The target is tRNA (guanine(46)-N(7))-methyltransferase from Gammaproteobacteria, possibly a single domain of it: MAKKRHYKRRFVSPERMAIVTRSLKQGGWFHTATDWEHYAFWMVEVLDGFAGLTNKAGAGNFTDRPDFRPMTKFERRGLERGHGVWDLIYIKD
The starting design is an antibody Fv, with VH and VL each numbered sequentially along the chain: VH: QVQLQQSGAELARPGASVKLSCKATGYTFSFNRDQWVKQRPGQGMEWIGAIRIQIGIERYTQKFKGKATLTADKSSSTAFMQLRSLASEDSAVYYCAREEKLLAGVDLFYWGQGTTLTVSS VL: QAVVTQESALTTSPGETVTLTCRSSTGAVATSNNVNWVQEKPDHLFTGLIGGKSNRNPGVPARFSGSLIGDKAALTITGAQTEDEAIYFCALRLKYLEVFGGGTKLTVL

Predicted starting complex, target first:
């Protein structure tokens, strides 16, 4: 069974991702989301280069909001003003 | 509309270094990924590497590690590639290309006009 | 080392539909490879045509479309025109790297 993880803010780092990747089974995955644009693009660049992980949406891409992440009132308000939430899903090779 | 303007042709001696530039004008998304490509006559296209200037992460094809260094100046929207220890095989046309990845998965891809580098004694 | 393979040359006529293909040595081409198609015209005039997820760049004529067909990426020109005579490259993203094909010379007679 695939293991799910949902992280916000600045969880992603080489050290933490090595631990997360080791704990996942083949075909396991994790999810992260942020409304911080700089961090979103930092994460996609770092994670696309991380050994043992594959971007589900393709390299450099963000995913649509997955069904297990409900849209919050603040996220809905942000979309109305041109802000968004960036979602990423990576799969263990 | 985004336009990429590359620096002019370069003539260099073996062993020297050169720094090529690529300036973006027009609408520019802040988190662009600037890529560099080498084209020699009859050799096709070789991807050198990329830099995302706001993040500061550089990526290189193994062949170009130690040969190329990618940098950028955010305030001028200009990407740079320095080539060191020039040799005859470095003579080529070098292109910059800019990937603009907009929110919700829209990808736009722009090319500069190229810079010809000639390395001769 | 991944190798990306394209037809070396194709010939078509004005008004015809032509399809160019792009194959990866590493396996079937998928959406995760963020296929890009680039047109080169004389004097090194490069124009990005199709970006990842088959997005057409602004100003690119609607007759150009990108798709996946079987194991390959494809660029289809529906109703080719004489000005479409050019060299067409595909590029596949493999993780953070890009790999270019050798290019297809399209002749429109």
């Amino acid at each position: 069974m695939a293991k799910k993880r949902h992280y916000k803010r600045r969880f992603v780092s080489p050290e933490r991702m090595a631990i997360v990747t080791r704990s996942l089974k083949q075909g396991g995955w994790f999810h992260t989301a942020t409304d911080w644009e700089h961090y979103a693009f930092w994460m996609v660049e770092v994670l696309d280069g991380f050994a043992g992980l594959t971007n589900k949406a393709g390299a450099g891409n963000f995913t649509d909001r997955p069904d297990f992440r409900p849209m919050t009132k603040f996220e809905r308000r942000g979309l109305e003003r041109g802000h968004g939430v960036w979602d990423l899903i990576y799969i263990k090779d | 509309q985004v336009q990429l303007q590359q620096s002019g042709a370069e003539l260099a001696r073996p062993g020297a270094s050169v720094k090529l530039s690529c300036k973006a004008t027009g609408y520019t998304f802040s988190f662009n990924r600037d890529q560099w490509v080498k084209q020699r006559p009859g050799q096709g296209m070789e991807w050198i590497g990329a830099i995302r200037i706001q993040i500061g992460i550089e990526r290189y094809t193994q062949k170009f590690k130690g040969k190329a260094t990618l940098t950028a100046d955010k305030s001028s929207s200009t990407a740079f590639m320095q080539l060191r220890s020039l040799a005859s095989e470095d003579s080529a046309v070098y292109y910059c290309a800019r990937e603009e990845k907009l929110l919700a998965g829209v990808d736009l891809f722009y090319w500069g006009q190229g810079t010809t580098l000639t390395v001769s004694s | 080392q991944a190798v990306v393979t394209q037809e070396s040359a194709l010939t078509t006529s004005p008004g015809e539909t032509v399809t160019l293909t792009c194959r990866s040595s590493t396996g079937a081409v998928a959406t995760s490879n963020n296929v890009n198609w680039v047109q080169e015209k004389p004097d090194h005039l490069f124009t990005g045509l199709i970006g990842g997820k088959s997005n057409r760049n602004p100003g690119v004529p609607a007759r150009f479309s990108g798709s996946l067909i079987g194991d390959k990426a494809a660029l289809t020109i529906t109703g080719a025109q004489t000005e479409d005579e050019a060299i067409y490259f595909c590029a596949l993203r493999l993780k953070y790297l890009e790999v270019f094909g050798g290019g297809t010379k399209l002749t429109v007679l």
Every structure and every binding effect described here is computed, and none of it has been measured.

We begin with a pair in VH, R33→W/R59→Y. R33 sits in CDR-H1 and forms a salt bridge with the target's E45. R59, in CDR-H2, uses its side chain to hydrogen-bond to the backbone of that same E45. For this variant, predicted affinity is far lower, and the baseline stays as it is. The model no longer settles on a trustworthy placement, so there are no new contacts to read. A likely reason is charge: tryptophan and tyrosine are both neutral, and neither can replace an arginine facing a glutamate. The pair doesn't tell us which loss matters more.

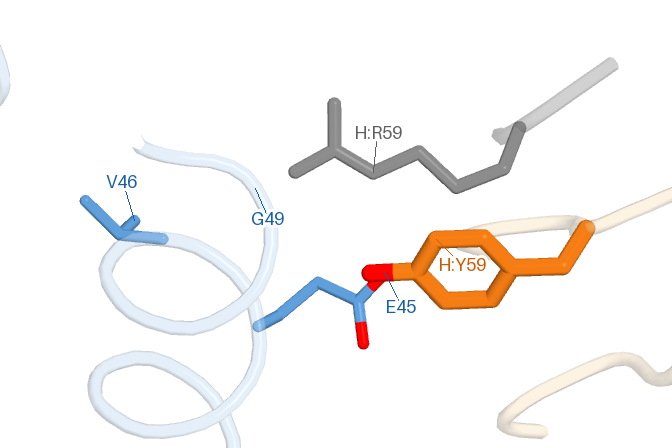
VH R59→Y, with the old side chain in gray, the new one in orange and target residues E45, V46 and G49 in blue. Throughout, dashed lines are the polar contacts of just the one model drawn; the text follows the consensus of the predictions, so the two can differ.

Next, two more VH positions: F29→S in CDR-H1 and L103→R in CDR-H3. In the baseline, F29 lies against the target's F41, and L103 lies against W86. The predicted effect is neutral, about level with the baseline, which we keep. Neither S29 nor R103 holds a steady contact with the target, and VH R52 also loses its contact with F41. So apolar contacts disappear at little predicted cost, which suggests that these two side chains contribute modestly, though opposing effects could also cancel within the pair.

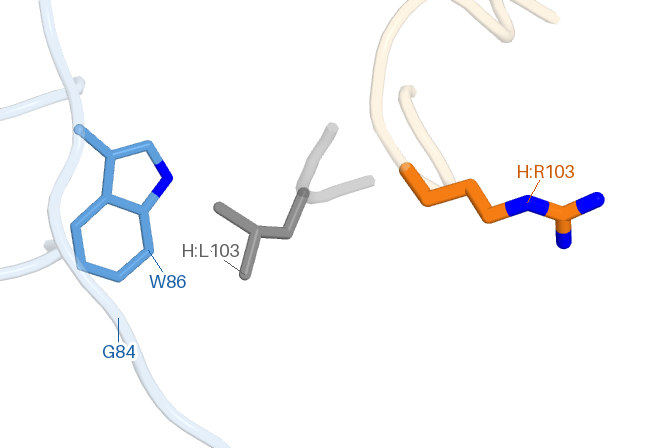
VH L103→R, shown with target residues G84 and W86.

The third variant spans both chains: VH I55→R/VL S32→H. I55, in CDR-H2, nestles against H38 and W42 of the target. S32, in CDR-L1, shares a hydrogen bond with A59, backbone to backbone. The predicted effect is strongly negative, and nothing is carried forward. Again the model offers no reliable pose. One plausible inference is that a charged arginine suits the aromatic neighborhood of H38 and W42 poorly where an apolar isoleucine sat before. The histidine in VL may contribute too, and this variant can't separate them.

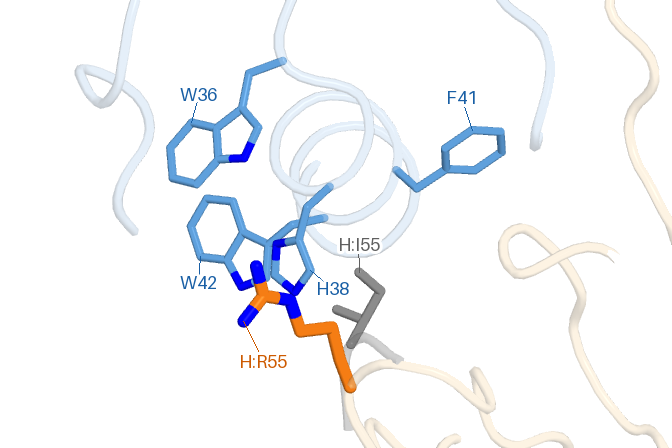
VH I55→R, with the variant laid onto the earlier design's pose, near target residues W36, H38, F41 and W42.

Now VH F31→V, joined by VL K53→Y. F31 belongs to CDR-H1 and touches three target residues, E37, H38 and F41. K53, in CDR-L2, makes only glancing contact with A57, N61 and F62. Predicted affinity is lower, and the baseline stands. The pose is not dependable enough to describe new contacts. Valine is apolar like phenylalanine, but it is smaller and has no aromatic ring, so it probably covers H38 and F41 less well. That is an inference about one half of a pair.

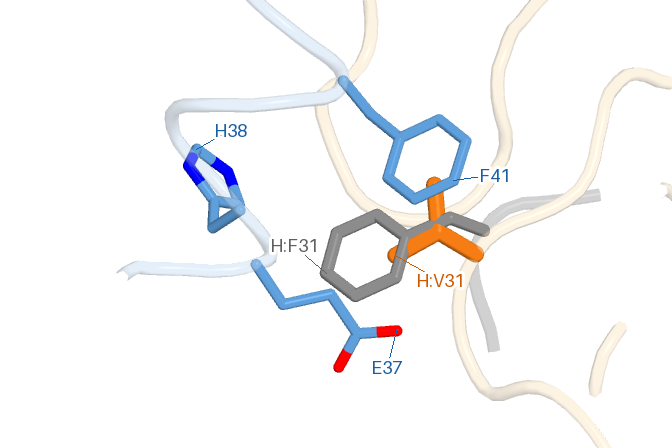
VH F31→V, shown with target residues E37, H38 and F41.

Here we have a single substitution, VL N34→V in CDR-L1. The asparagine side chain hydrogen-bonds to the backbone of the target's A59 and also to N61. This variant comes out about even with the baseline in predicted affinity, so the asparagine is retained. V34 now rests against G58. Elsewhere, VL R93 picks up a hydrogen bond to the backbone of A59, and VH R52 gains a contact with E45. Valine's side chain can't hydrogen-bond, but those new contacts may make up for what is lost.

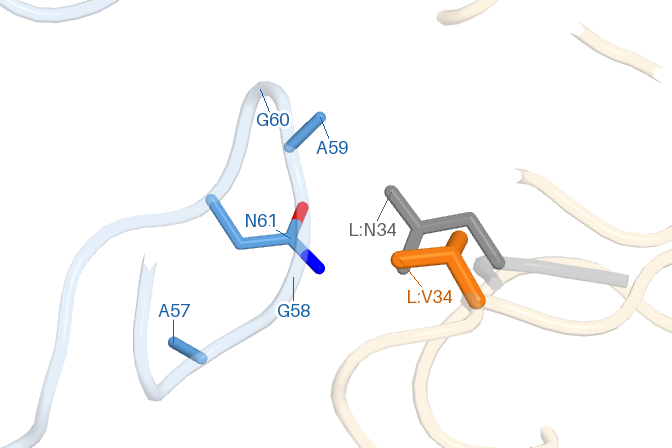
VL N34→V, shown with target residues A57, G58, A59, G60 and N61.

The next variant combines VH R52→Y with VL R93→H. R52, in CDR-H2, lies against F41 and forms a salt bridge with E45 on the target. R93, in CDR-L3, sits against A59. The result is a far lower predicted affinity, and the baseline is unchanged. No placement of the variant can be trusted. Tyrosine could in principle still meet F41, but it carries no positive charge for E45, and that is the likeliest weakness. The change at R93 is a second possible cause.

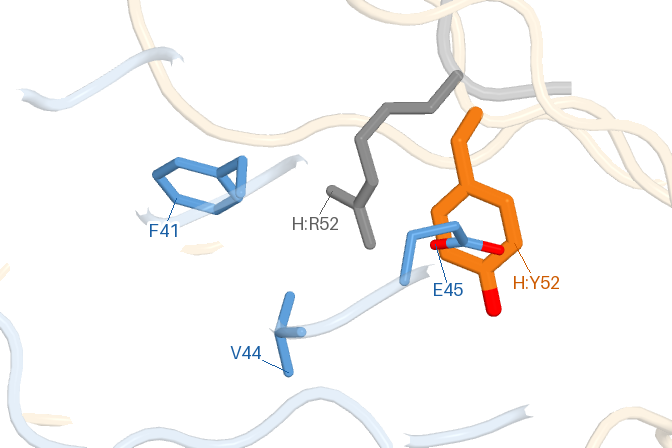
VH R52→Y, with the variant laid onto the earlier design's pose, near target residues F41, V44 and E45.

We stay in CDR-H2 for VH R52→K/I57→K. R52 has the contacts just described, F41 and the salt bridge to E45. I57 sits against W42 and E45. Predicted affinity again falls a long way, and neither lysine is kept. The model has no firm pose to show. Lysine at 52 preserves the positive charge, so if that substitution is at fault, charge alone is not enough there. Equally, the trouble may lie at 57, where a charged side chain replaces an apolar one beside W42. The contacts can't decide between them.

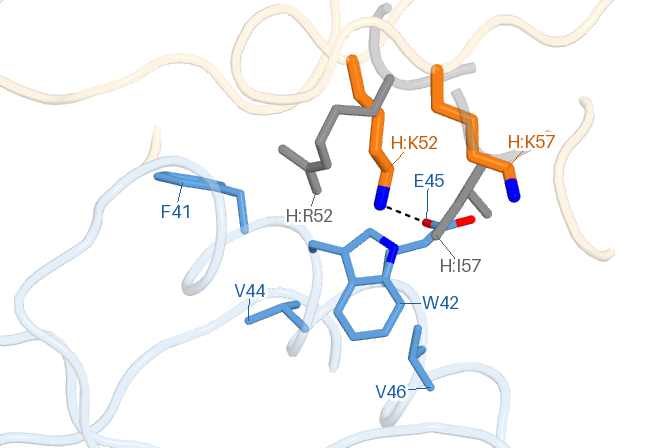
VH R52→K and I57→K, shown with target residues F41, W42, V44, E45 and V46.

Over to the light chain, with VL Y96→N in CDR-L3. The tyrosine lies against the target's G49. The predicted effect is close to zero, and the tyrosine stays in the baseline. N96 still touches G49. Around it, VL R93 now forms salt bridges with E45 and D48, and VH R52 gains a contact with E45. On paper that looks like an improvement, yet it brings no predicted gain. Perhaps the new charge pairs only offset the loss of the larger aromatic side chain.

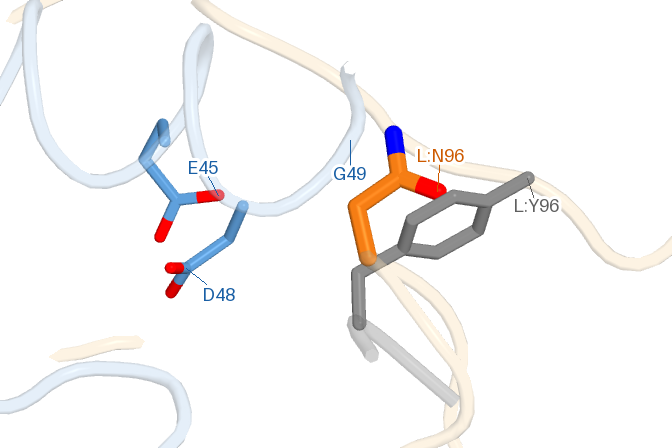
VL Y96→N, shown with target residues E45, D48 and G49.

Back to VH position 55 in CDR-H2, this time with I55→V alone. The isoleucine touches H38 and W42. The predicted effect is positive: this variant ranks above the baseline and replaces it, so V55 is carried forward. The valine reaches H38, F41 and W42, and VH R52 also gains a contact with E45. Valine keeps the position apolar while being slightly smaller, and that may let the surrounding side chains fit together better.

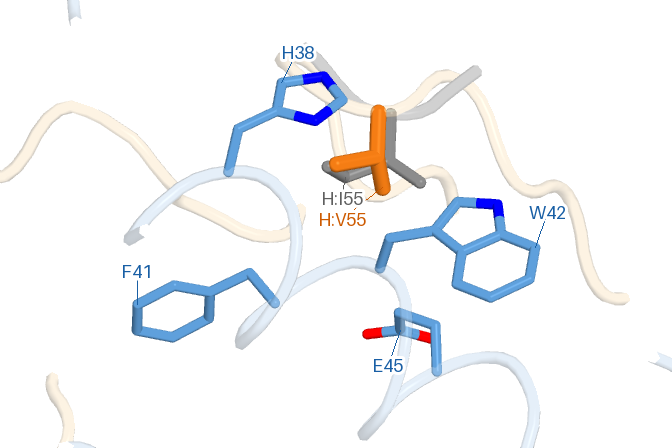
VH I55→V, shown with target residues H38, F41, W42 and E45.

On that new baseline, we take two CDR-L3 substitutions in VL, R93→M/K95→Y. R93 sits against A59, and the K95 side chain hydrogen-bonds to the backbone of L53. Predicted affinity is lower, so both original residues remain. M93 still meets A59, but Y95 only grazes it, and the hydrogen bond to L53 is gone. VL N34 also loses its hydrogen bond to the backbone of A59. VH R59 gains a salt bridge with E45, evidently without compensating. The missing lysine interaction is a reasonable suspect, though two positive charges have been removed together.

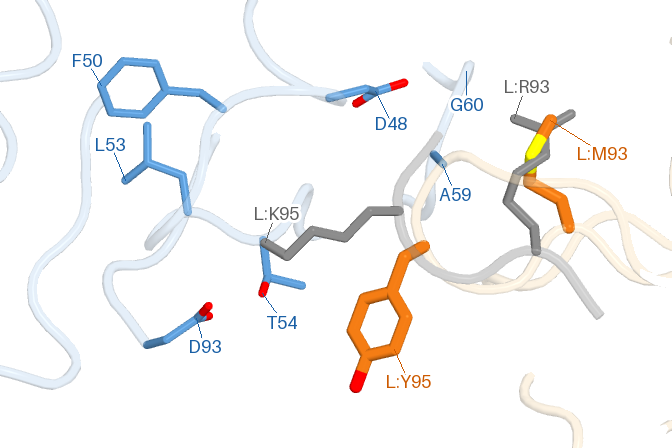
VL R93→M and K95→Y, shown with target residues D48, F50, L53, T54, A59, G60 and D93.

Now VH R33→H, on its own. This is the CDR-H1 arginine that forms a salt bridge with the target's E45. The variant is predicted to bind far more weakly than the baseline, and R33 stays. There is no dependable pose to inspect. Histidine can carry a positive charge, but near neutral pH it is mostly uncharged, so it is probably a poor substitute opposite a glutamate. Because nothing else changes here, the predicted penalty belongs to this position.

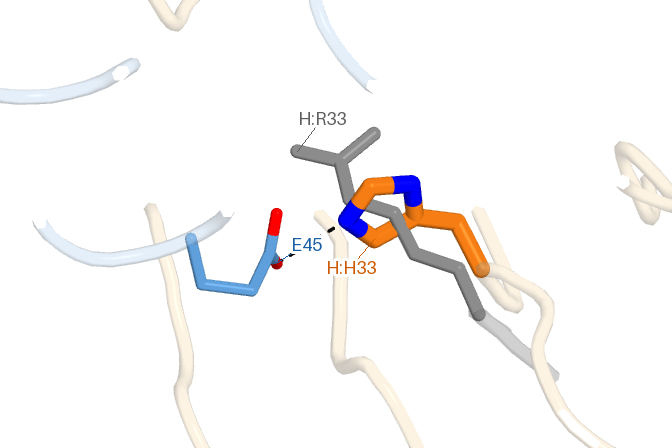
VH R33→H, shown with target residue E45.

Two substitutions in CDR-H3 come next: VH L103→A/G105→L. In the current baseline, L103 has no steady contact with the target, and G105 only brushes N61. Predicted affinity is higher, and both substitutions enter the baseline. A103 still has no lasting contact, while L105 now sits firmly against N61. A likely contribution comes from leucine, which offers an apolar side chain where glycine has none. The pair was tested together, however, so the alanine may also play a part.

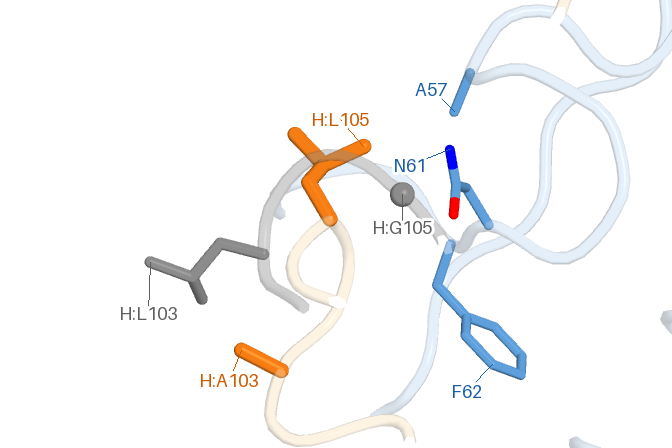
VH L103→A and G105→L, with the old binder laid onto the new pose, near target residues A57, N61 and F62.

The following variant is VH L108→Y, in CDR-H3, with VL V29→G, in CDR-L1. Neither original residue holds a steady contact with the target. The predicted effect is positive, and we carry both forward. Neither new residue touches the target steadily either. The changes appear elsewhere: the backbone of VL N33 hydrogen-bonds to N61, and the side chain of VL K95 adds a hydrogen bond to the backbone of D48, while VL N34 gives up its bond to N61. An indirect effect on the loops is possible, but the contacts don't show how it would arise.

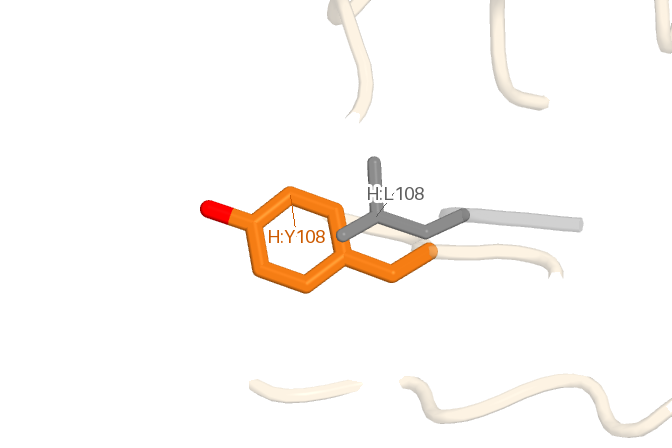
VH L108→Y, with no target residue close enough to be drawn.

We return to VH for F29→Y in CDR-H1 and D107→S in CDR-H3. F29 lies against the target's F41, and D107 makes a slight contact with N61. This variant has the higher predicted affinity, and it becomes the new baseline with both substitutions. Curiously, the direct contacts shrink: Y29 only skims F41, and S107 has no steady contact. VH K101 gains a contact with N61 but loses its hydrogen bond to the backbone of G60. These contacts don't account for the improvement, and we can't assign it to either substitution.

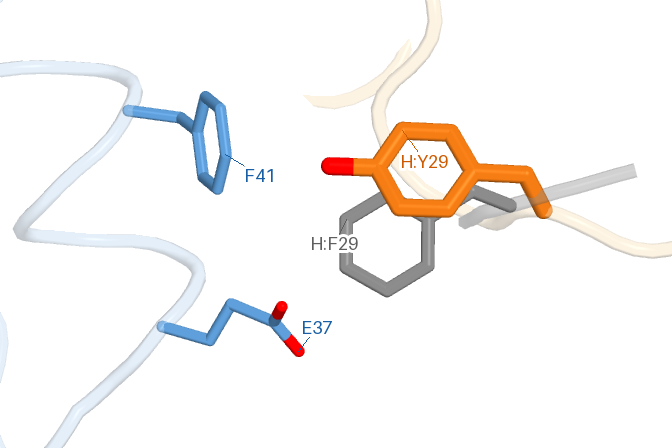
VH F29→Y, shown with target residues E37 and F41.

Position 31 of VH comes round again, now with F31→Y alone. The phenylalanine, in CDR-H1, touches E37, H38 and F41. In predicted affinity the two are nearly indistinguishable, and the baseline keeps its phenylalanine. Y31 meets the same three target residues. Both side chains are aromatic, which probably explains the tie, and the added hydroxyl brings no visible new interaction.

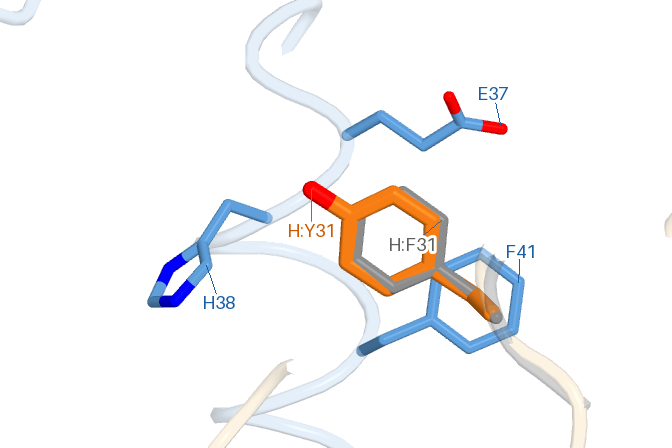
VH F31→Y, shown with target residues E37, H38 and F41.

Then we have VH I57→S with VL R93→F. I57, in CDR-H2, lies against E45, and R93, in CDR-L3, lies against A59. Predicted affinity is far lower, and both originals stay. This time there are contacts to examine. S57 still touches E45 and even hydrogen-bonds to it, F93 has moved to G60, and VL Y96 reaches D48. Meanwhile three contacts vanish: VH R52 with E45, VH K101 with N61, and VL N34 with A59. The new hydrogen bond evidently doesn't rescue the variant. Losing apolar bulk at 57 or positive charge at 93 could be responsible.

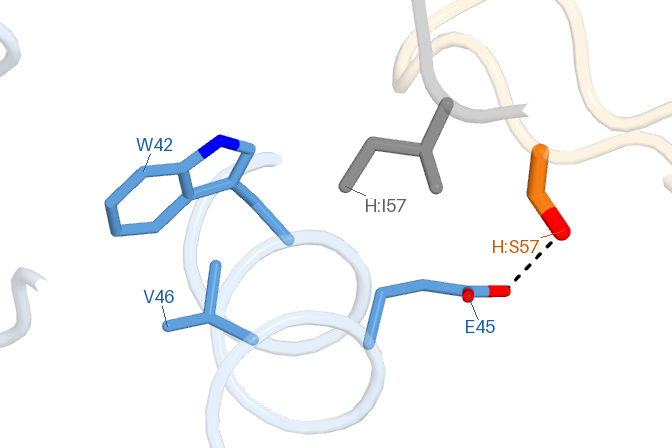
VH I57→S, shown with target residues W42, E45 and V46.

Another cross-chain pair is VH L105→W/VL K95→M. L105, in CDR-H3, sits against N61. K95, in CDR-L3, hydrogen-bonds through its side chain to the backbone of D48, F50 and L53. The predicted effect is negative, and the baseline holds. W105 turns up against T63 instead, M95 lies against D48 and G49, and VH K101 loses its contact with N61. Methionine is uncharged and can't replace lysine's hydrogen bonds, which is a probable part of the cost. The larger side chain at 105 may add to it.

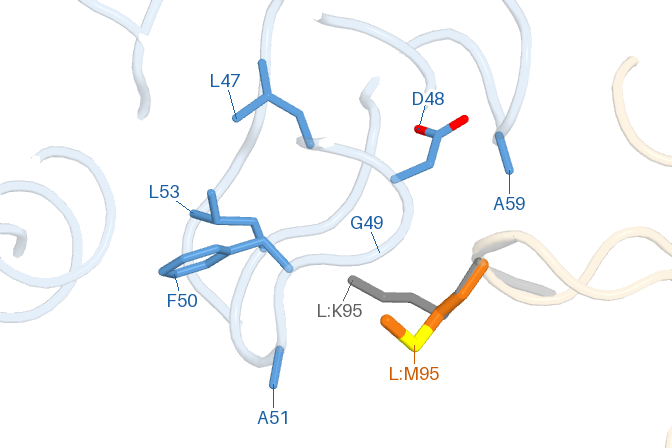
VL K95→M, shown with target residues L47, D48, G49, F50, A51, L53 and A59.

Finally, VH A103→R in CDR-H3. The alanine makes only passing contact with H83 and W86. The predicted effect is flat, about equal to the baseline, so A103 is retained. R103 makes a similarly faint contact with W86. VH K101 regains a hydrogen bond to the backbone of G60 but loses its contact with N61, and VL N34 loses its contact with A59. With so little contact before or after, this position probably has limited influence.

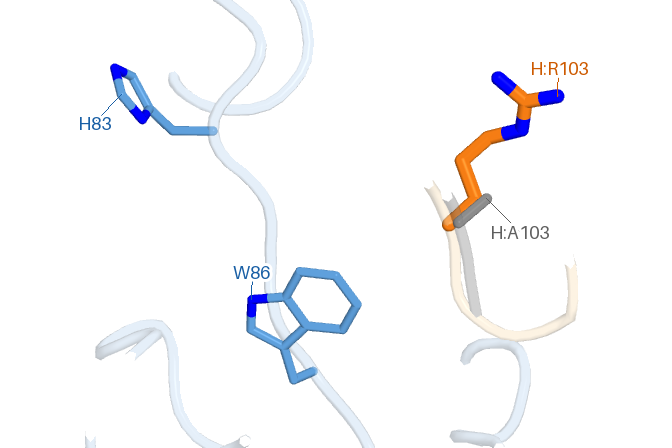
VH A103→R, shown with target residues H83 and W86.

The overall best is therefore the variant that brought in VH F29→Y/D107→S, on top of VH I55→V, L103→A, G105→L and L108→Y and VL V29→G. Its predicted affinity is far higher than that of the starting design, and the model is confident of its interface. Its sequence is: VH: QVQLQQSGAELARPGASVKLSCKATGYTYSFNRDQWVKQRPGQGMEWIGAIRIQVGIERYTQKFKGKATLTADKSSSTAFMQLRSLASEDSAVYYCAREEKLAALVSYFYWGQGTTLTVSS VL: QAVVTQESALTTSPGETVTLTCRSSTGAGATSNNVNWVQEKPDHLFTGLIGGKSNRNPGVPARFSGSLIGDKAALTITGAQTEDEAIYFCALRLKYLEVFGGGTKLTVL

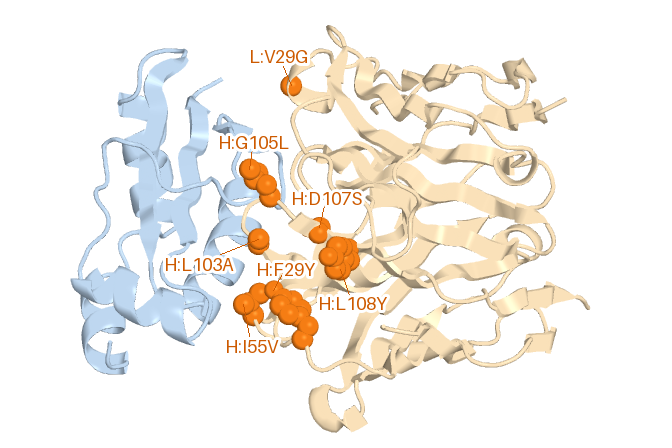
The whole final complex, with the target in pale blue, the binder in pale orange and the side chains that differ from the start as orange spheres.

So what does this target want from a binder? Above all, the predictions favor positive charge around E45. VH R33 has the clearest case, because histidine alone is costly there. VH R52 and R59 also look worth keeping as arginines, although their substitutions were tested only in pairs. Lysine at 52 can't be assumed safe.

Beside those arginines, the predictions favor apolar and aromatic side chains facing H38, F41 and W42. At VH 31, phenylalanine and tyrosine do equally well, while valine appears in a weaker pair. At VH 55, a compact apolar residue fits, with valine ahead of isoleucine, and arginine is best avoided. VH I57 should probably stay apolar, since lysine and serine both appear in pairs that fall far behind.

On the light chain, K95 is best kept as lysine, for its hydrogen bonds to the target's backbone around D48, F50 and L53. Both pairs that replace it lose predicted affinity. R93 also looks worth keeping, since histidine, methionine and phenylalanine all occur in weaker pairs, but none was tested alone. N34→V and Y96→N cost little on the starting design, so those two positions seem more forgiving.

In CDR-H3, leucine at VH 105 is favored near N61, with the caveat that it arrived alongside A103. Position 103 itself tolerates alanine or arginine. The gains that came with VH Y29, S107 and Y108 and VL G29 are useful but unexplained, and a direct contact isn't the evident cause. The broad lesson is to protect the charged and apolar contacts around E45 first, then adjust the loops at the edge, and to avoid judging a substitution by its count of new contacts alone.